The target is a TetR family transcriptional regulator from Corynebacterium.

Target sequence: MSKSGLIYHFPTRHELLIDCHKLCAERWEEELIGLSGGKTAEQLSPRQRYRATLESMGKNDPLIELLMSIHSQSHPDFQEVWKDVDRRWIPDPAGEDASVVLAMVIANGLWVHDHLTGRPLPPQRRRALIDVALGHLAE

Starting binder sequence: SEAKVAYLLENFEDALERLEERLEAGEDEEDFAETKRGIREVFIPALALNVQGQLTGDEELRQEGEELMDAAEAVSERLSQ

Folding the sequences together gives this model.
């Protein structure tokens, strides 16, 4: 291999899995930035970050996103990749106002509902529930 | 299920072919980084199929995901040589 010497060893399957989670986490943060008008987490207030996260989670992600999230729980190395992004965008459930925590619980429910129940929310109902959750962030 | 496997397989084969072509042509740090990223992009849906098969008890799906993971990993092995 005549590459410029950037890689010196064959990645193990474990290392490849870590790299896959890194790519997924990077893509998720890019989405959050896009939902925030191109601003990074440190350019936003906590409530602005939580709003972007709620909008992202409230949309109906394809099943592959849920499967990757489940897989990330199988090893602390995968969890660590996600923790870095999560700390910037997701409220600490122990440290935030109950209304903010409730909004995030609703967001998590919206995120998994269609895949776990097999009974898809109609789009208007999904939007209405997102709006309810956003109302809890308004203060 | 059958529609999910067919879709993933179709996109996987095309993506893997592009990666192999890039590997044969790649010369610099940007090409290498793009190929490395492309391997992860192919590996992710393969892994997702494997996880879905495990969770649902669908052994055919689990095996298909594992075979696709092996194929993507084989390209990764060539990249590190």
């Amino acid at each position: 291999m005549s590459k410029s010497g950037l890689i010196y060893h064959f990645p193990t399957r474990h290392e490849l899995l870590i790299d896959c989670h890194k790519l997924c986490a990077e893509r998720w943060e890019e989405e959050l930035i896009g939902l925030s008008g191109g601003k990074t987490a440190e350019q936003l207030s906590p409530r602005q970050r939580y709003r972007a996260t709620l909008e992202s989670m409230g949309k109906n992600d394809p099943l592959i996103e849920l499967l990757m999230s489940i897989h990330s729980q199988s090893h602390p190395d995968f969890q660590e990749v996600w923790k870095d992004v999560d700390r910037r965008w997701i409220p600490d459930p122990a440290g935030e106002d109950a209304s903010v925590v409730l909004a995030m619980v609703i967001a998590n429910g919206l995120w998994v509902h269609d895949h776990l129940t097999g009974r898809p929310l109609p789009p208007q109902r999904r939007r209405a529930l997102i709006d309810v959750a956003l109302g809890h962030l308004a203060e | 299920s059958e529609a999910k496997v067919a879709y993933l397989l179709e996109n996987f084969e095309d993506a893997l072919e592009r990666l192999e072509e890039r590997l044969e042509a790649g010369e610099d740090e940007e090409d290498f980084a793009e190929t490395k990223r492309g391997i992860r992009e192919v590996f992710i849906p393969a892994l997702a199929l494997n996880v879905q098969g495990q969770l649902t008890g669908d052994e055919e799906l689990r095996q298909e995901g594992e075979e696709l993971m092996d194929a993507a990993e084989a390209v990764s092995e060539r990249l590190s040589q």

Every structure here, and every rise, fall or standstill in affinity, is a computed estimate rather than a measurement.

Problem: Binder A48, in helix 2, rests against the target's I64 and L67. What does A48F do?

Solution: Predicted affinity decreases sharply, so the starting design remains the parent sequence. F48 reaches target C24, I64 and M68, but the binder shifts and its E41 loses a salt bridge to target R27. The ring probably needs more room than the original pose offers.

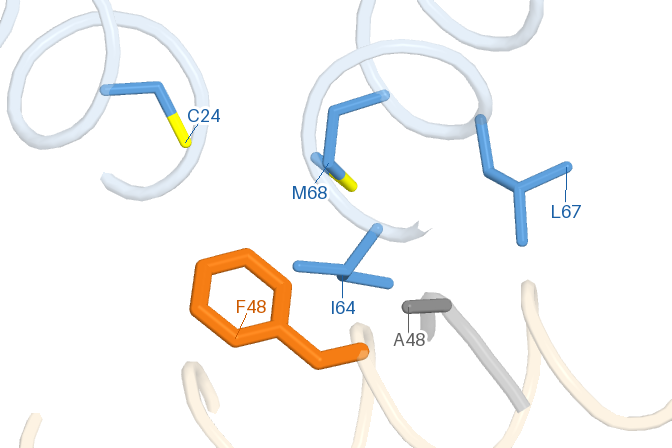
A48F with target C24, I64, L67 and M68; in close-ups the old side chain is gray, the new one orange and the target's residues blue. In every panel, a dashed line is a polar contact in that particular model; the text goes by what most predictions agree on, which may be fewer bonds.

Problem: In a binder loop, E29 lies against target L6. How does the mutant E29P fare?

Solution: It is computed to be unfavorable. P29 finds no lasting contact with the target, and binder R37 ends up near target R27, which carries the same charge. Proline restricts the backbone and may keep the loop from settling against L6.

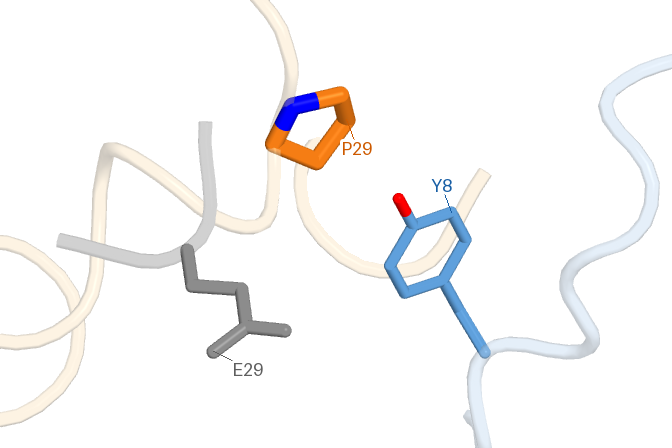
E29P with target Y8, the old binder superimposed on the new pose.

Problem: The binder's C-terminal Q81 only grazes target M1. What happens with Q81W?

Solution: Predicted affinity decreases. W81 meets target F10, but the binder moves, and its F43 and M69 lose touch with target L16 and R13, respectively. The new aromatic contact seems to come at the expense of more central packing.

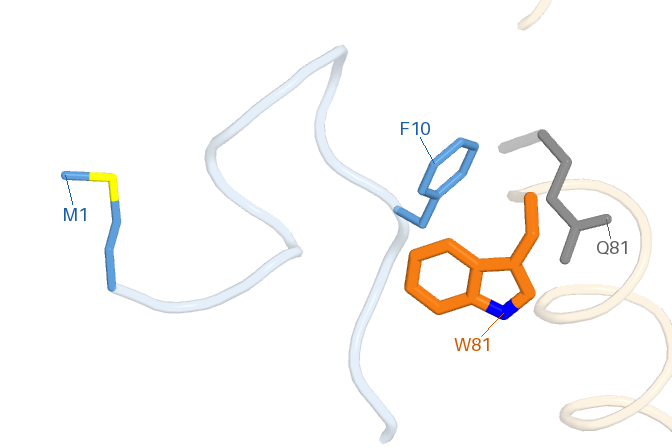
Q81W with target M1 and F10.

Problem: Binder M69, in helix 3, leans on target R13. What is the effect of M69Y?

Solution: The swap is computed to be strongly unfavorable. The mutant cannot be placed on the target with confidence, so there are no reliable contacts to interpret. A rigid ring may simply not fit where flexible methionine does.

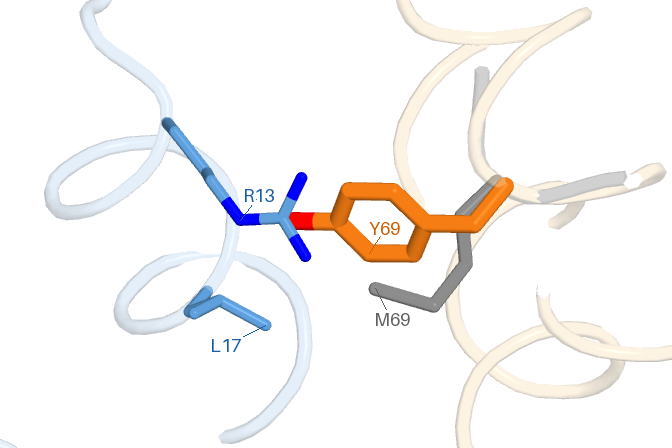
M69Y with target R13 and L17.

Problem: Further along helix 3, binder S76 brushes target F10 and P11. What comes of S76T?

Solution: Predicted affinity decreases. T76 sits against target F10, while binder S80 loses that same partner and binder M69 leaves target R13. Threonine's branched side chain suits helices less well and may nudge this one out of place.

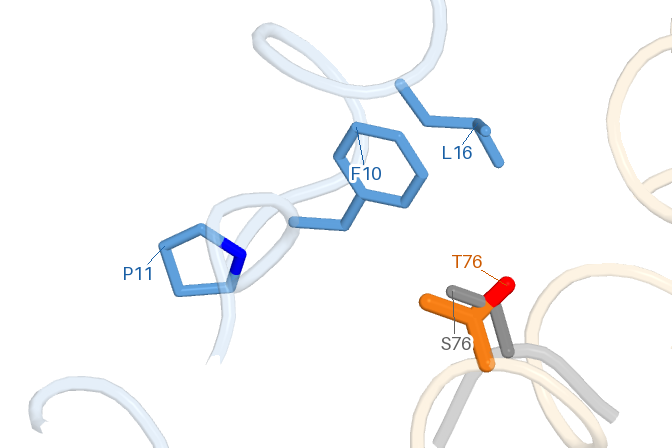
S76T with target F10, P11 and L16.

Problem: Binder N50, in helix 2, has no persistent contact with the target. How does N50E compare with the parent sequence?

Solution: This mutant is computed to be unfavorable. E50 stays clear of the target too, yet binder R40 loses its packing with target C20 and L23. Any effect of the added charge appears indirect, and the contacts do not explain it.

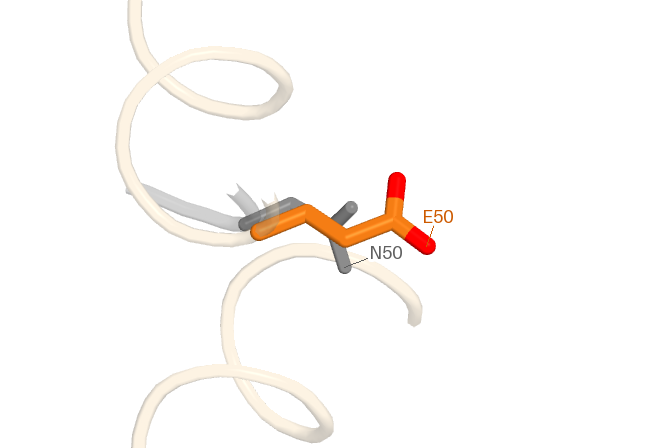
N50E, with no target residue near enough to be drawn.

Problem: P45 sits within binder helix 2 and just skims target I64. What follows from P45D?

Solution: Predicted affinity decreases. D45 is equally peripheral, while binder R40 slips off target C20 and L23, and binder S80 off target F10. Proline may give this helix a useful bend, or aspartate may be a poor neighbor for the nonpolar I64.

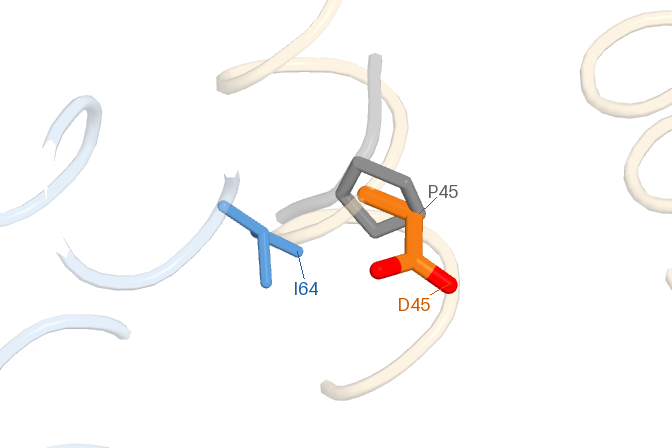
P45D with target I64.

Problem: Binder I44, in helix 2, nestles among target C20, L23, C24, I64 and M68. What does the swap I44L do?

Solution: Predicted affinity decreases by a wide margin. L44 keeps only C20 and L23, and the salt bridge from binder E41 to target R27 disappears. Leucine is the same size as isoleucine but branches further from the backbone, which suggests that this pocket selects for shape.

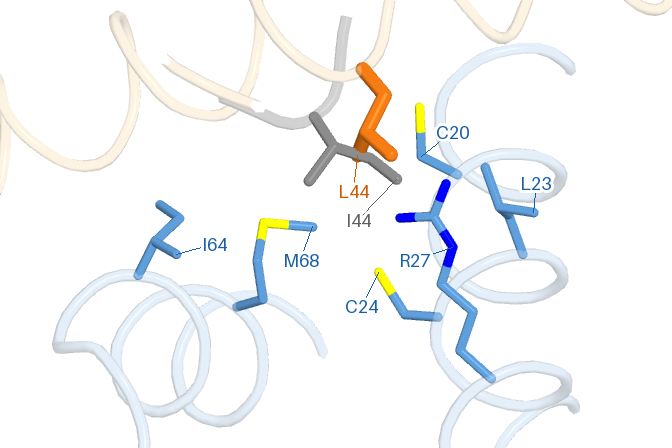
I44L with target C20, L23, C24, R27, I64 and M68.

Problem: Next door, binder F43 lies against target R13, L16, L17 and C20. How does F43Y fare?

Solution: Predicted affinity increases, and this mutant becomes the parent sequence. Y43 keeps the packing with L16, L17 and C20 and forms a hydrogen bond to R13. Tyrosine likely suits a nonpolar patch with a charged rim, since its ring covers the patch while its hydroxyl offers the arginine a partner.

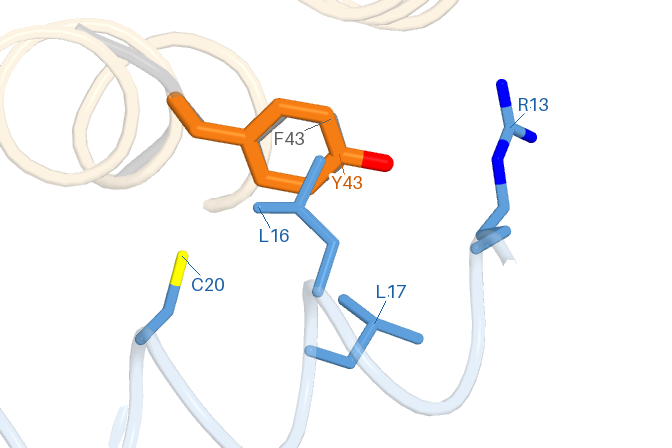
F43Y with target R13, L16, L17 and C20.

Problem: A turn earlier in the helix, binder R40 stretches across target D19, C20 and L23. What is the effect of R40F?

Solution: It is computed to be unfavorable. F40 keeps those neighbors and adds target L16, but binder Y43 loses its hydrogen bond to target R13. The ring may crowd the tyrosine, and it gives the acidic D19 nothing polar to pair with.

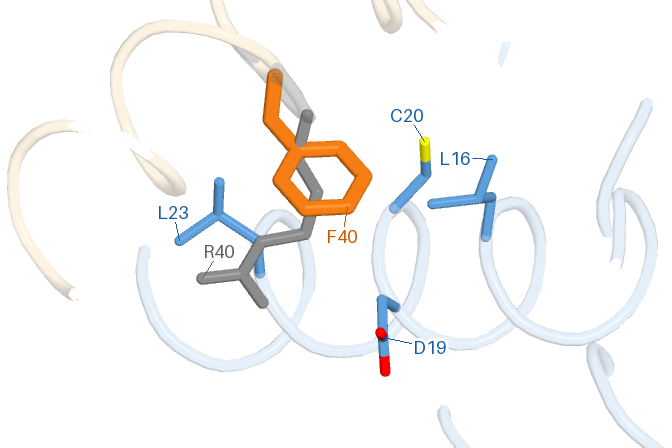
R40F with target L16, D19, C20 and L23.

Problem: Binder L47, also in helix 2, contacts target L17, M68 and H71. What happens with L47W?

Solution: Predicted affinity is essentially unchanged, and the swap is not kept. W47 adds target L67, while binder A48 loses L67 and binder I44 loses target C24. The larger ring apparently fits, but its gain may be offset by its neighbors' losses.

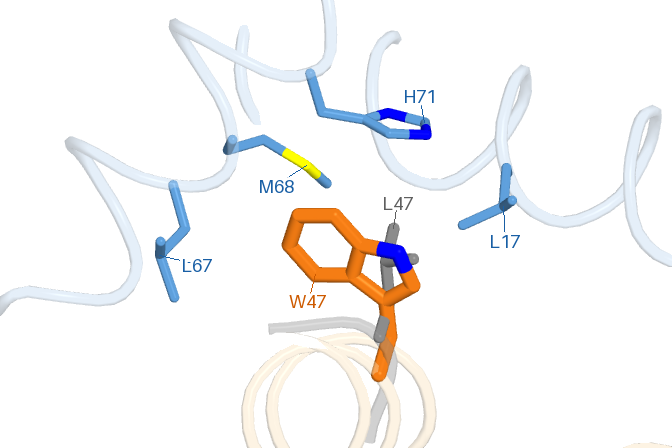
L47W with target L17, L67, M68 and H71.

Problem: In helix 3, binder E73 forms a salt bridge with target R13. How does the mutant E73Q compare?

Solution: Predicted affinity decreases steeply. Q73 still touches R13 and hydrogen bonds to it, but the salt bridge is gone, as is the one from binder E66. Glutamine has nearly the shape of glutamate, so the missing negative charge is the likely cause.

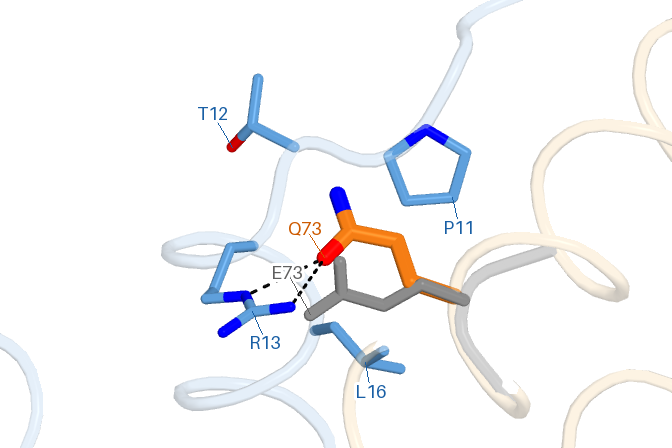
E73Q with target P11, T12, R13 and L16.

Problem: Binder R40 still spans target D19, C20 and L23. What comes of R40Q?

Solution: The swap is computed to be neutral, and the parent sequence keeps its arginine. Q40 makes only glancing contact with those residues, while binder R37 settles against target L23. Taken with R40F, this suggests that a flexible polar side chain suits the site and that positive charge is optional.

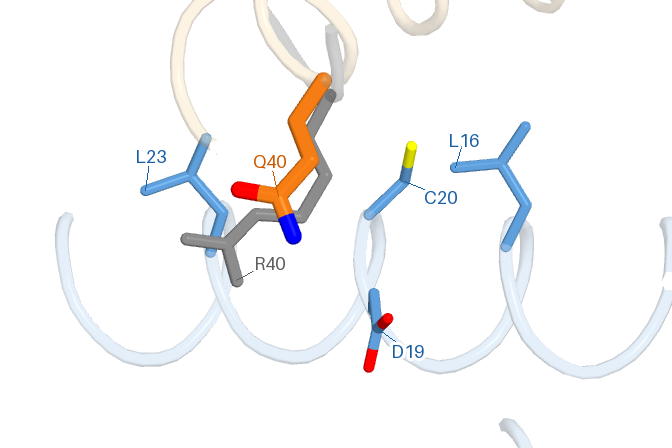
R40Q with target L16, D19, C20 and L23.

Problem: Near the end of helix 3, binder L79 rests on target Y8. What does L79M do?

Solution: Predicted affinity holds about level, so leucine stays. M79 only brushes Y8, and binder R40 loses contact with target L23. Close packing between position 79 and Y8 probably contributes little.

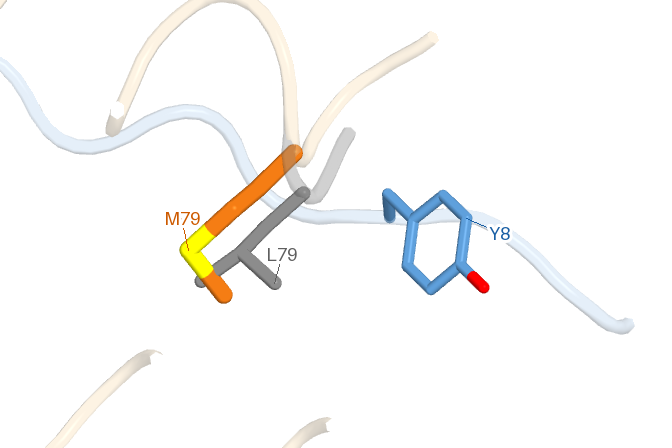
L79M with target Y8.

Problem: Binder E66, in helix 3, makes its own salt bridge to target R13. What follows from E66M?

Solution: This mutant is computed to be about neutral and is not carried forward. M66 cannot form the salt bridge and hardly reaches R13. The acids around this arginine therefore seem unequal, with the charge at binder position 73 mattering much more than the one at 66.

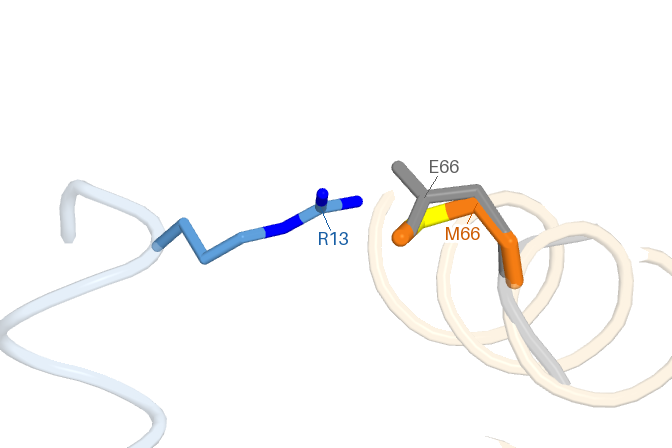
E66M with target R13.

Problem: Binder Q52, in helix 2, sits against target L67. How does Q52L fare?

Solution: The swap is computed to be favorable and joins the parent sequence. L52 keeps the contact with L67, and leucine is plausibly a better match than a polar amide for that nonpolar surface. Binder helix 1 may contribute too: its K4 and Y7 now meet target L63, and K4 hydrogen bonds to the backbone of target H115. Meanwhile, binder A48 loses contact with target I64.

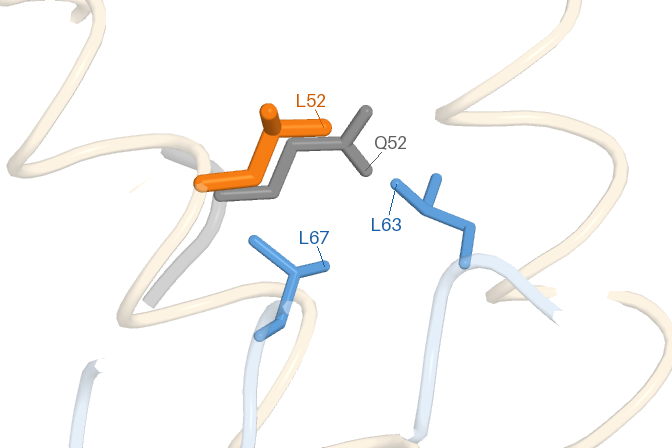
Q52L with target L63 and L67.

The best design overall is F43Y+Q52L, with a confidently modelled interface and a large increase in predicted affinity over the start.

Final binder sequence: SEAKVAYLLENFEDALERLEERLEAGEDEEDFAETKRGIREVYIPALALNVLGQLTGDEELRQEGEELMDAAEAVSERLSQ

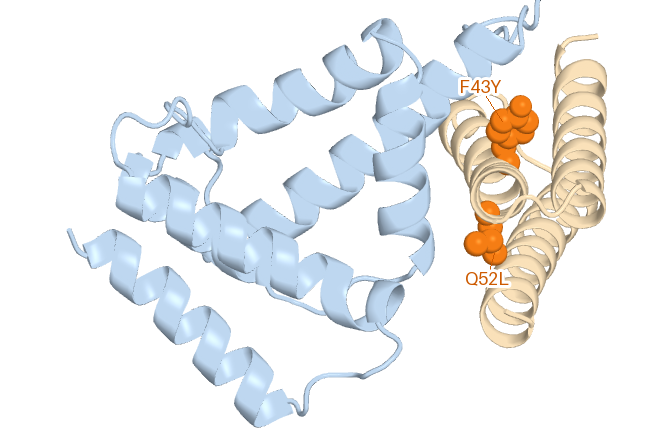
The whole final complex, with the target in pale blue, the binder in pale orange and the side chains that differ from the start as orange spheres.

The predictions favor a binder whose helix 2 fits closely against the target's largely nonpolar surface around L17, C20, L23, C24, L67 and M68. Along that helix, they favor tyrosine at 43 to combine packing with a hydrogen bond, isoleucine at 44 for its shape, a small residue at 48 and leucine at 52. Position 47 accepts leucine or tryptophan, and position 40 accepts arginine or glutamine.

Target R13 is the main polar anchor in these models, flanked by binder Y43, M69, D70 and E73. The negative charge at 73 looks important to keep, whereas the one at 66 looks dispensable.

The predictions weigh most heavily against leucine at binder position 44, phenylalanine at 48, tyrosine at 69 and glutamine at 73. They also disfavor rings at 40 and 81, proline at 29, threonine at 76, and new acids at 45 and 50. On this target, they tend to favor swaps that improve the chemistry of an existing contact over those that add bulk to reach a new one.